A tryptophan lies among the helices of a pentatricopeptide repeat-containing protein from Liliopsida, the monocots. With nearby leucine and methionine side chains, it makes an oily patch on a surface otherwise crowded with glutamates. That surface was the target for a 113-residue nanobody, mutated one variant at a time. Every structure here was computed, as was every verdict on binding; nothing was measured.

The target, possibly one domain of the full protein: MGRRWVAVGLVGEGRRVWEGMGRRGVKKGVEHYTCMVDLLGRRGHVEEAEALIVEGMVMEEGVEPDEAMWAALLGACRVHGRVDVAERVAQRIYG

The starting nanobody: QVQLVESGGGLVQPGRSLRLSCAASGYTRPFYYMAWYRQAPGKQRELVASIIRDGSTNYADSVKGRFTISRDNGKNTVYLQMNSLKPEDTAVYYCNVEAFGYWGQGTQVTVSS

Structure prediction before any mutation:
Amino acid sequence: MGRRWVAVGLVGEGRRVWEGMGRRGVKKGVEHYTCMVDLLGRRGHVEEAEALIVEGMVMEEGVEPDEAMWAALLGACRVHGRVDVAERVAQRIYG
Amino acid sequence: QVQLVESGGGLVQPGRSLRLSCAASGYTRPFYYMAWYRQAPGKQRELVASIIRDGSTNYADSVKGRFTISRDNGKNTVYLQMNSLKPEDTAVYYCNVEAFGYWGQGTQVTVSS
Repeated sequence: MGRRWVAVGLVGEGRRVWEGMGRRGVKKGVEHYTCMVDLLGRRGHVEEAEALIVEGMVMEEGVEPDEAMWAALLGACRVHGRVDVAERVAQRIYG
Repeated sequence: QVQLVESGGGLVQPGRSLRLSCAASGYTRPFYYMAWYRQAPGKQRELVASIIRDGSTNYADSVKGRFTISRDNGKNTVYLQMNSLKPEDTAVYYCNVEAFGYWGQGTQVTVSS
């Protein structure tokens, strides 16, 4: 579980832990993606959060995002005024 | 294994231009997300520009209108055209693909009068 990432709340620390998991071959699960998406979203890094879901979670790991994860990304887009990203993400989800 | 090779950095005078390139090898399909970040001494690494597979781009406010990101999916290569360079643009520039996935070693850009 990615409890260390949530406790710290820093994108840089989360990124370091994430990269260390990859080097050690640790498989990333829904919980790790959820923590990182939330962290990135809170800091306004919405394109990175989007790419983490689409490319990392779905394409690389074959892990299906749940509705809460997409809602978290859309919510972050709204808070940070990123209508462009929100529209793109909504199109992917709803079609 | 994916390898990223950045090139195009250097020392230039303010107002001049540089073009950075980053070629990815060891991967056969186009990446969804490609980006340039930069890190000045004593500062955190920051996003400069990103581009996704459909061509949609995003820029840091400090570089809008001066920098242009582009990609060549056939070559799995991302470019950063940096015009009207300022001393504040001095940093090591890093290529990133797959958001947190793969990073290059960085290329130094120094803008000095």

Residues are numbered sequentially along each chain, without an antibody numbering scheme. In the starting model, the nanobody's CDR3 loop laid F100 against the target's tryptophan, W18, while CDR1 reached the target's E50, E55 and E60. This design was the first running best.

## Variant 1: D54→S + A99→P

Following D54→S + A99→P, the target was predicted to be bound far worse than by the running best. The nanobody's D54, in CDR2, had made no steady contact, and A99, in CDR3, had only grazed the target's E48, A51 and L52. The variant could not be placed reliably on the target, and this pair alone could not show which mutation was responsible.

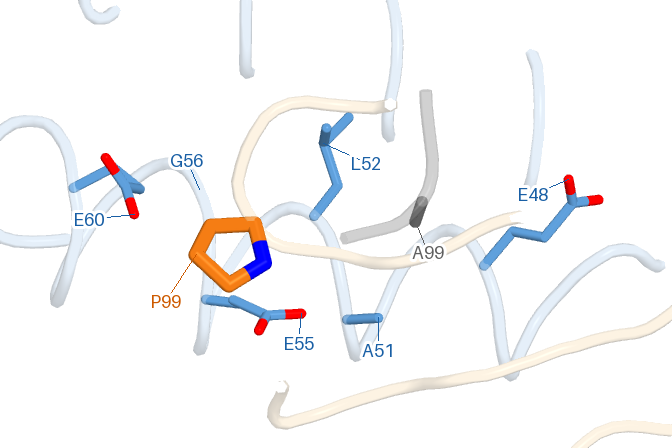
A99→P laid onto the earlier pose near target E48, A51 and L52, with the old side chain gray, the new one orange and target residues blue. Here and below, any dashes link polar atoms that lie close in one sampled model; only those that persist from model to model count as bonds in the text.

## Variant 2: A99→P + F100→L

With A99→P + F100→L, predicted recognition of the target deteriorated sharply. The nanobody's F100 had nestled against target R15, W18, M36, L40 and L52. Leucine kept the position hydrophobic while giving up the ring, but no convincing pose emerged in which to inspect it. The proline shared with the previous variant was the natural suspect.

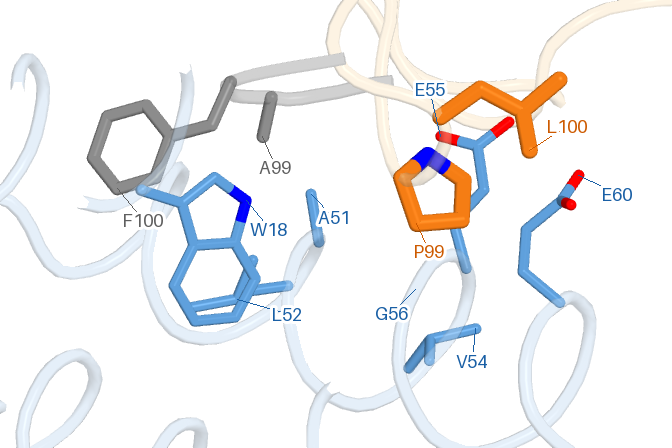
A99→P + F100→L laid onto the earlier pose, with target W18, A51, L52 and E55.

## Variant 3: A99→P

For A99→P alone, the computed binding outlook was strongly negative. Alanine's light touch on target E48, A51 and L52 again gave way to an uncertain pose, so proline was enough to do the damage. Its ring restricts the backbone and removes the amide hydrogen, which may have distorted this short CDR3. A residue with little contact can still matter for loop shape.

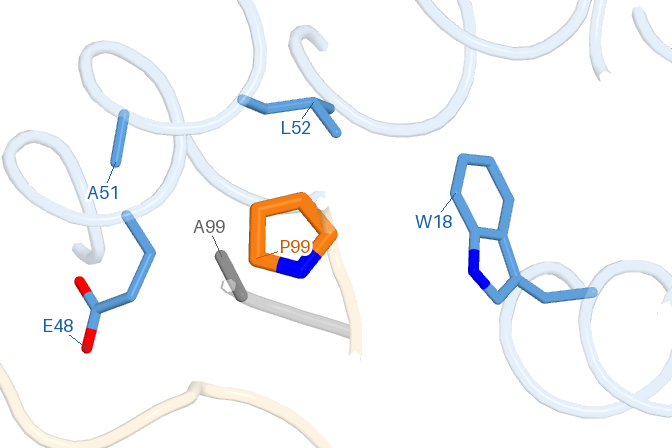
A99→P beside target W18, E48, A51 and L52.

## Variant 4: Y33→R + E98→H

As a variant of the running best, Y33→R + E98→H was a far weaker predicted binder. In CDR1, Y33 had rested on target E47 and A51, with a backbone hydrogen bond to E55. In CDR3, E98 had pressed its negative charge close to target E55 and E60. Adding a positive charge and removing a negative one looked sensible on an acidic surface, yet no dependable complex resulted. Losing the tyrosine's packing may have outweighed any electrostatic gain, though neither mutation was tested alone.

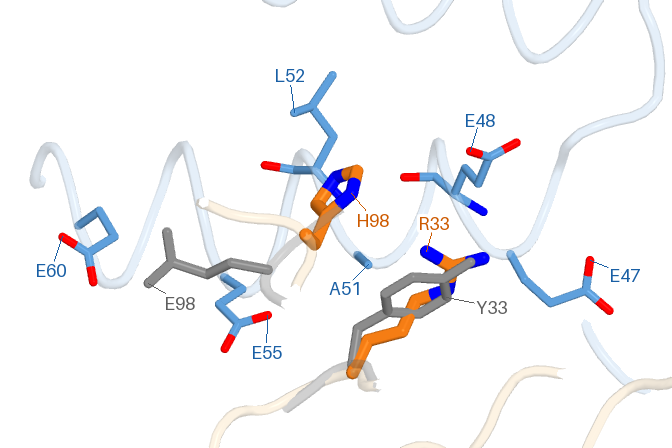
Y33→R + E98→H laid onto the earlier pose, among target E47, A51, E55 and E60.

## Variant 5: E98→G + F100→L

For the E98→G + F100→L variant, the modelled interface bound better. Glycine at nanobody position 98 only brushed target E55, and the carboxylate that had crowded E55 and E60 was gone. L100 still packed against target R15, W18, M36 and L52, though no longer L40. Elsewhere, nanobody Y27 settled onto target E60, while Y37 stopped packing on E48.

Relief of charge repulsion was a plausible explanation, but leucine's contribution could not be separated from glycine's. Both mutations went forward in the new running best.

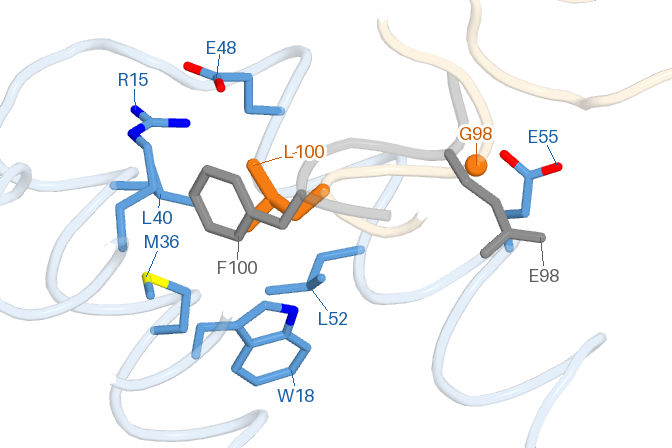
E98→G + F100→L with target R15, W18, M36, L40, L52 and E55.

## Variant 6: A99→P

Following A99→P on this new background, the target was expected to be bound worse than by the running best. This time a pose survived. The nanobody's A99 had packed on target A51 and L52, whereas P99 kept L52 and traded A51 for E55. The flexible glycine next door may have absorbed some strain, but proline still seemed a poor fit for the loop.

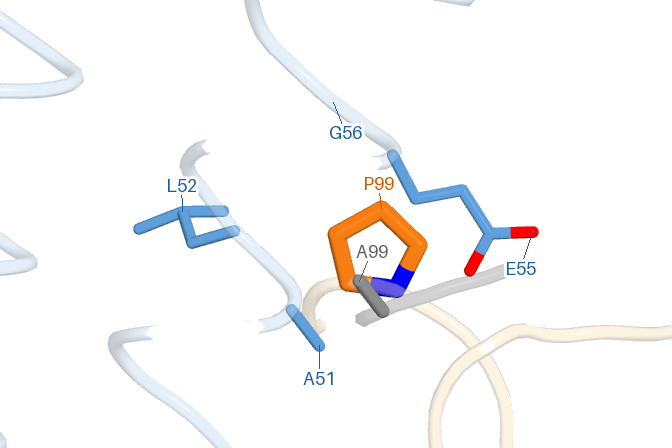
A99→P against target A51, L52, E55 and G56.

## Variant 7: S50→E

When S50→E was made, computed recognition of the target deteriorated. The nanobody's S50, at the start of CDR2, had just reached target E47. Glutamate found no stable partner, and the nanobody shifted to a different pose. Repulsion from E47 was a reasonable inference.

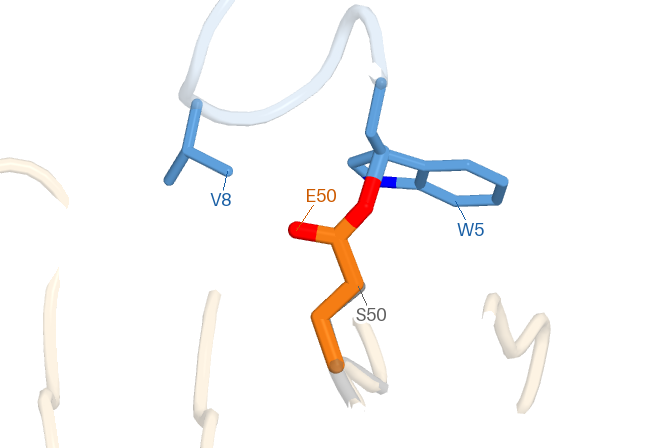
S50→E with the old binder laid onto the new pose, showing target W5 and V8.

## Variant 8: Y27→R + S50→I

The predicted binding outlook for Y27→R + S50→I was about neutral. In CDR1, Y27 had packed on target E60 and hydrogen-bonded to it; arginine replaced that with a salt bridge. Isoleucine at nanobody position 50 turned serine's faint contact with target E47 into real packing. An exposed salt bridge may be worth little more than a well-placed tyrosine, or the two mutations may have offset each other. Neither was kept.

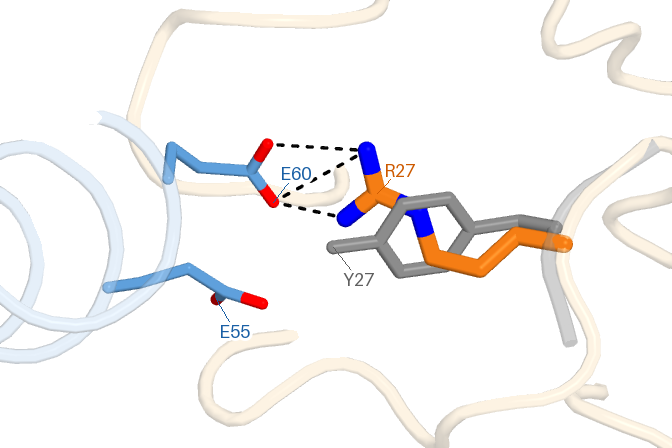
Y27→R near target E55 and E60.

## Variant 9: N58→E

As a variant of the running best, N58→E was a weaker binder in the prediction. The nanobody's N58, in CDR2, had leaned on target E47, and with glutamate there the pose became uncertain. As at position 50, an acid placed beside E47 was probably repelled, and the target's nearby R82 apparently did not compensate.

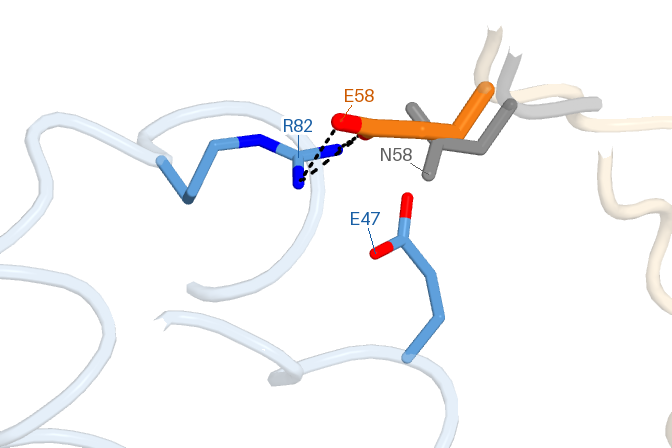
N58→E near target E47 and R82.

## Variant 10: Y32→N + A99→N

For the Y32→N + A99→N variant, the interface was predicted to bind far worse. The nanobody's Y32 had stretched across target E50, A51, V54 and E55, hydrogen-bonding to E50 and making a backbone hydrogen bond with E55. A99 had sat against target A51 and L52. No trustworthy pose remained. Asparagine lacks tyrosine's reach and is more polar than alanine, so either mutation could have spoiled the fit.

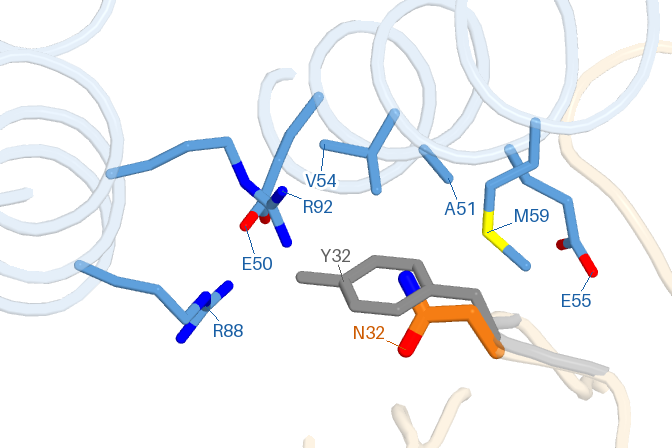
Y32→N laid onto the earlier pose, near target E50, A51, V54 and E55.

## Variant 11: Y33→A + D54→E

Following Y33→A + D54→E, modelled binding fell far below that of the running best. The nanobody's Y33 had covered target A51 and made its backbone hydrogen bond with E55, while D54 had only skimmed target R88. The variant had no well-defined position on the target. Removing a ring was a more drastic change than lengthening a peripheral acid, which, together with variant 4, pointed toward Y33 without proving it responsible.

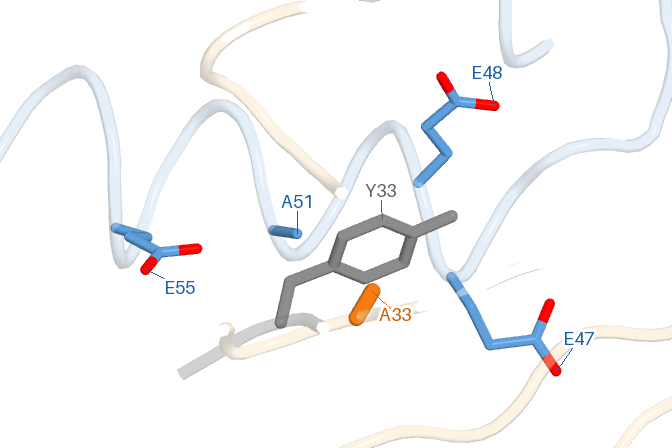
Y33→A beside target E47, E48, A51 and E55.

## Variant 12: G98→N

With G98→N, predicted recognition of the target continued essentially unaltered. Asparagine packed against target E55, which glycine had hardly reached, but the added contact brought no clear gain. Position 98 of the nanobody thus had room for a modest neutral side chain, consistent with charge having been the original glutamate's drawback. Glycine stayed.

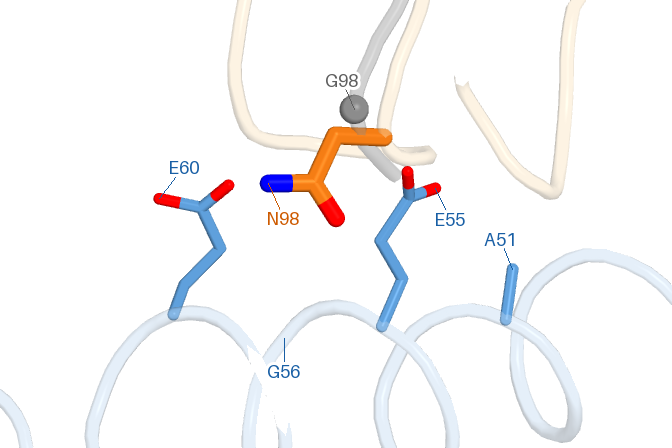
G98→N with target A51, E55, G56 and E60.

## Variant 13: T28→S + R53→S

For T28→S + R53→S, the computed binding outlook was positive. Neither threonine nor serine at CDR1 position 28 held a steady contact, and in CDR2, S53 gave up arginine's glancing touch on target M59. The gains appeared elsewhere: nanobody R29 formed a salt bridge with target E55, and Y37 packed on E48 again. The mutated residues' own contacts did not explain the result, though smaller side chains may have let the loops settle. Both serines joined the running best.

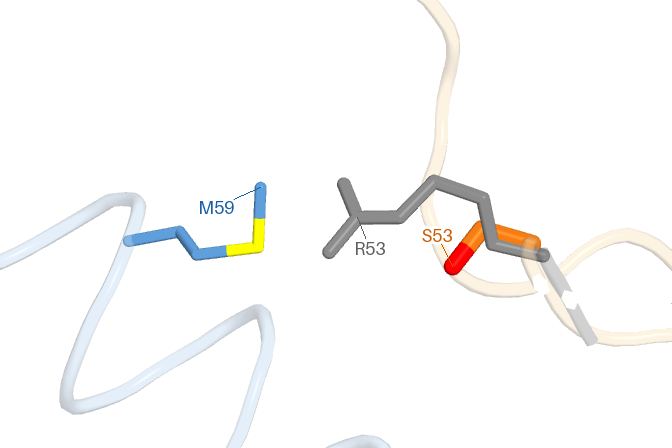
R53→S near target M59.

## Variant 14: Y32→R + L100→Y

As a variant of the running best, Y32→R + L100→Y was expected to be a much weaker binder. The nanobody's Y32 had kept its hydrogen bonds and packed on target A51, V54, E55 and M59, while L100 had occupied the patch of R15, W18, M36 and L52. The new complex could not be modelled with confidence. Arginine may have been a poor substitute for a flat ring. Since phenylalanine had fitted at position 100, any trouble there perhaps came from tyrosine's hydroxyl, but the two effects were not separated.

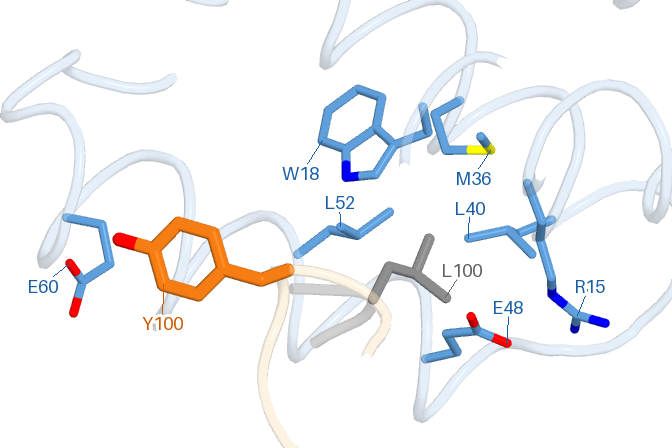
L100→Y facing target R15, W18, M36, L40 and L52.

## Variant 15: G101→K

For the G101→K variant, the interface bound better in the model. The CDR3 glycine had made no lasting contact, whereas lysine reached target E60 and formed a salt bridge. Nanobody A99 also gained a backbone hydrogen bond with target E55, although N58 lost a hydrogen bond to R82. Unlike Y27→R, this mutation gave E60 a positive partner without displacing an existing one, which may be why it helped. The variant became the running best.

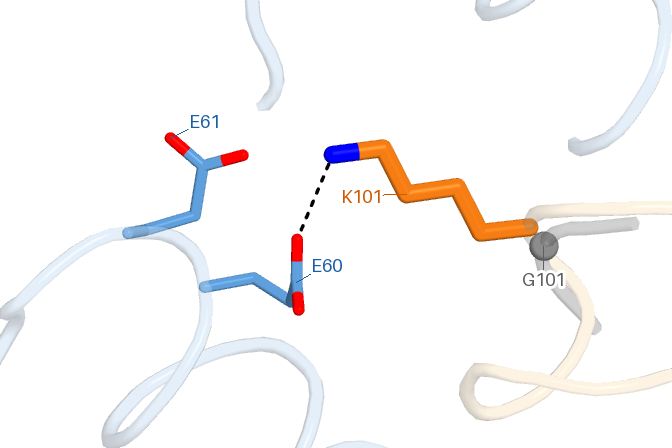
G101→K near target E60 and E61.

## Variant 16: Y33→F + S50→R

Following Y33→F + S50→R, the target was predicted to be bound worse than by the running best. Phenylalanine preserved the tyrosine's packing on target A51 and backbone hydrogen bond with E55. Arginine packed on target E47, which serine had scarcely touched, but brought its charge close to target R88. Nanobody F31 gained contact with E55, while A99 lost its backbone hydrogen bond there. Repulsion from R88 seemed the likelier problem, though the missing hydroxyl could not be ruled out.

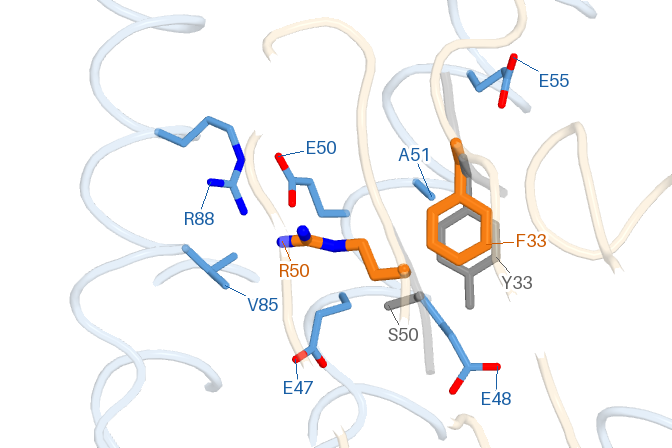
Y33→F + S50→R among target E47, A51, E55 and R88.

## What the target wants

The best design overall was variant 15, carrying T28→S + R53→S + E98→G + F100→L + G101→K. Its predicted binding was far better than that of the starting nanobody, with moderate confidence in the modelled interface.

Its sequence: QVQLVESGGGLVQPGRSLRLSCAASGYSRPFYYMAWYRQAPGKQRELVASIISDGSTNYADSVKGRFTISRDNGKNTVYLQMNSLKPEDTAVYYCNVGALKYWGQGTQVTVSS

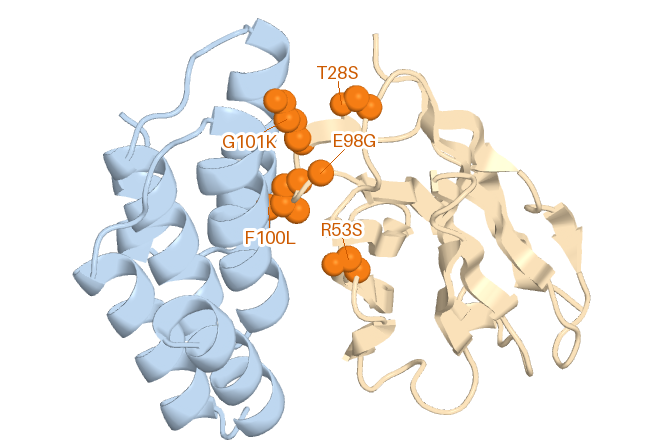
The final complex, with the target pale blue, the nanobody pale orange and side chains that differ from the start as orange spheres.

The predictions favored a hydrophobic side chain at nanobody position 100, leucine in the best design, against target W18 and L52, with a small alanine at 99 beside it. They also favored keeping the rings at 32 and 33 over the target helix running from E50 to E55. Every variant that removed either ring fared far worse, although each carried a second mutation.

Around that core, the models favored partners for the target's glutamates: nanobody Y27, R29 and K101 for E60, R29 for E55 as well, and the framework residues Y37 and R45 for E48 and E19. Position 98 did best with a small or modest neutral residue.

The predictions argued against proline at nanobody position 99 and against acids at 50, 58 and probably 98. Positive charge needed careful placement too, since position 50 lay within reach of both target E47 and R88 and appeared best left uncharged. It was favored where it could meet a glutamate without costing a ring or approaching an arginine.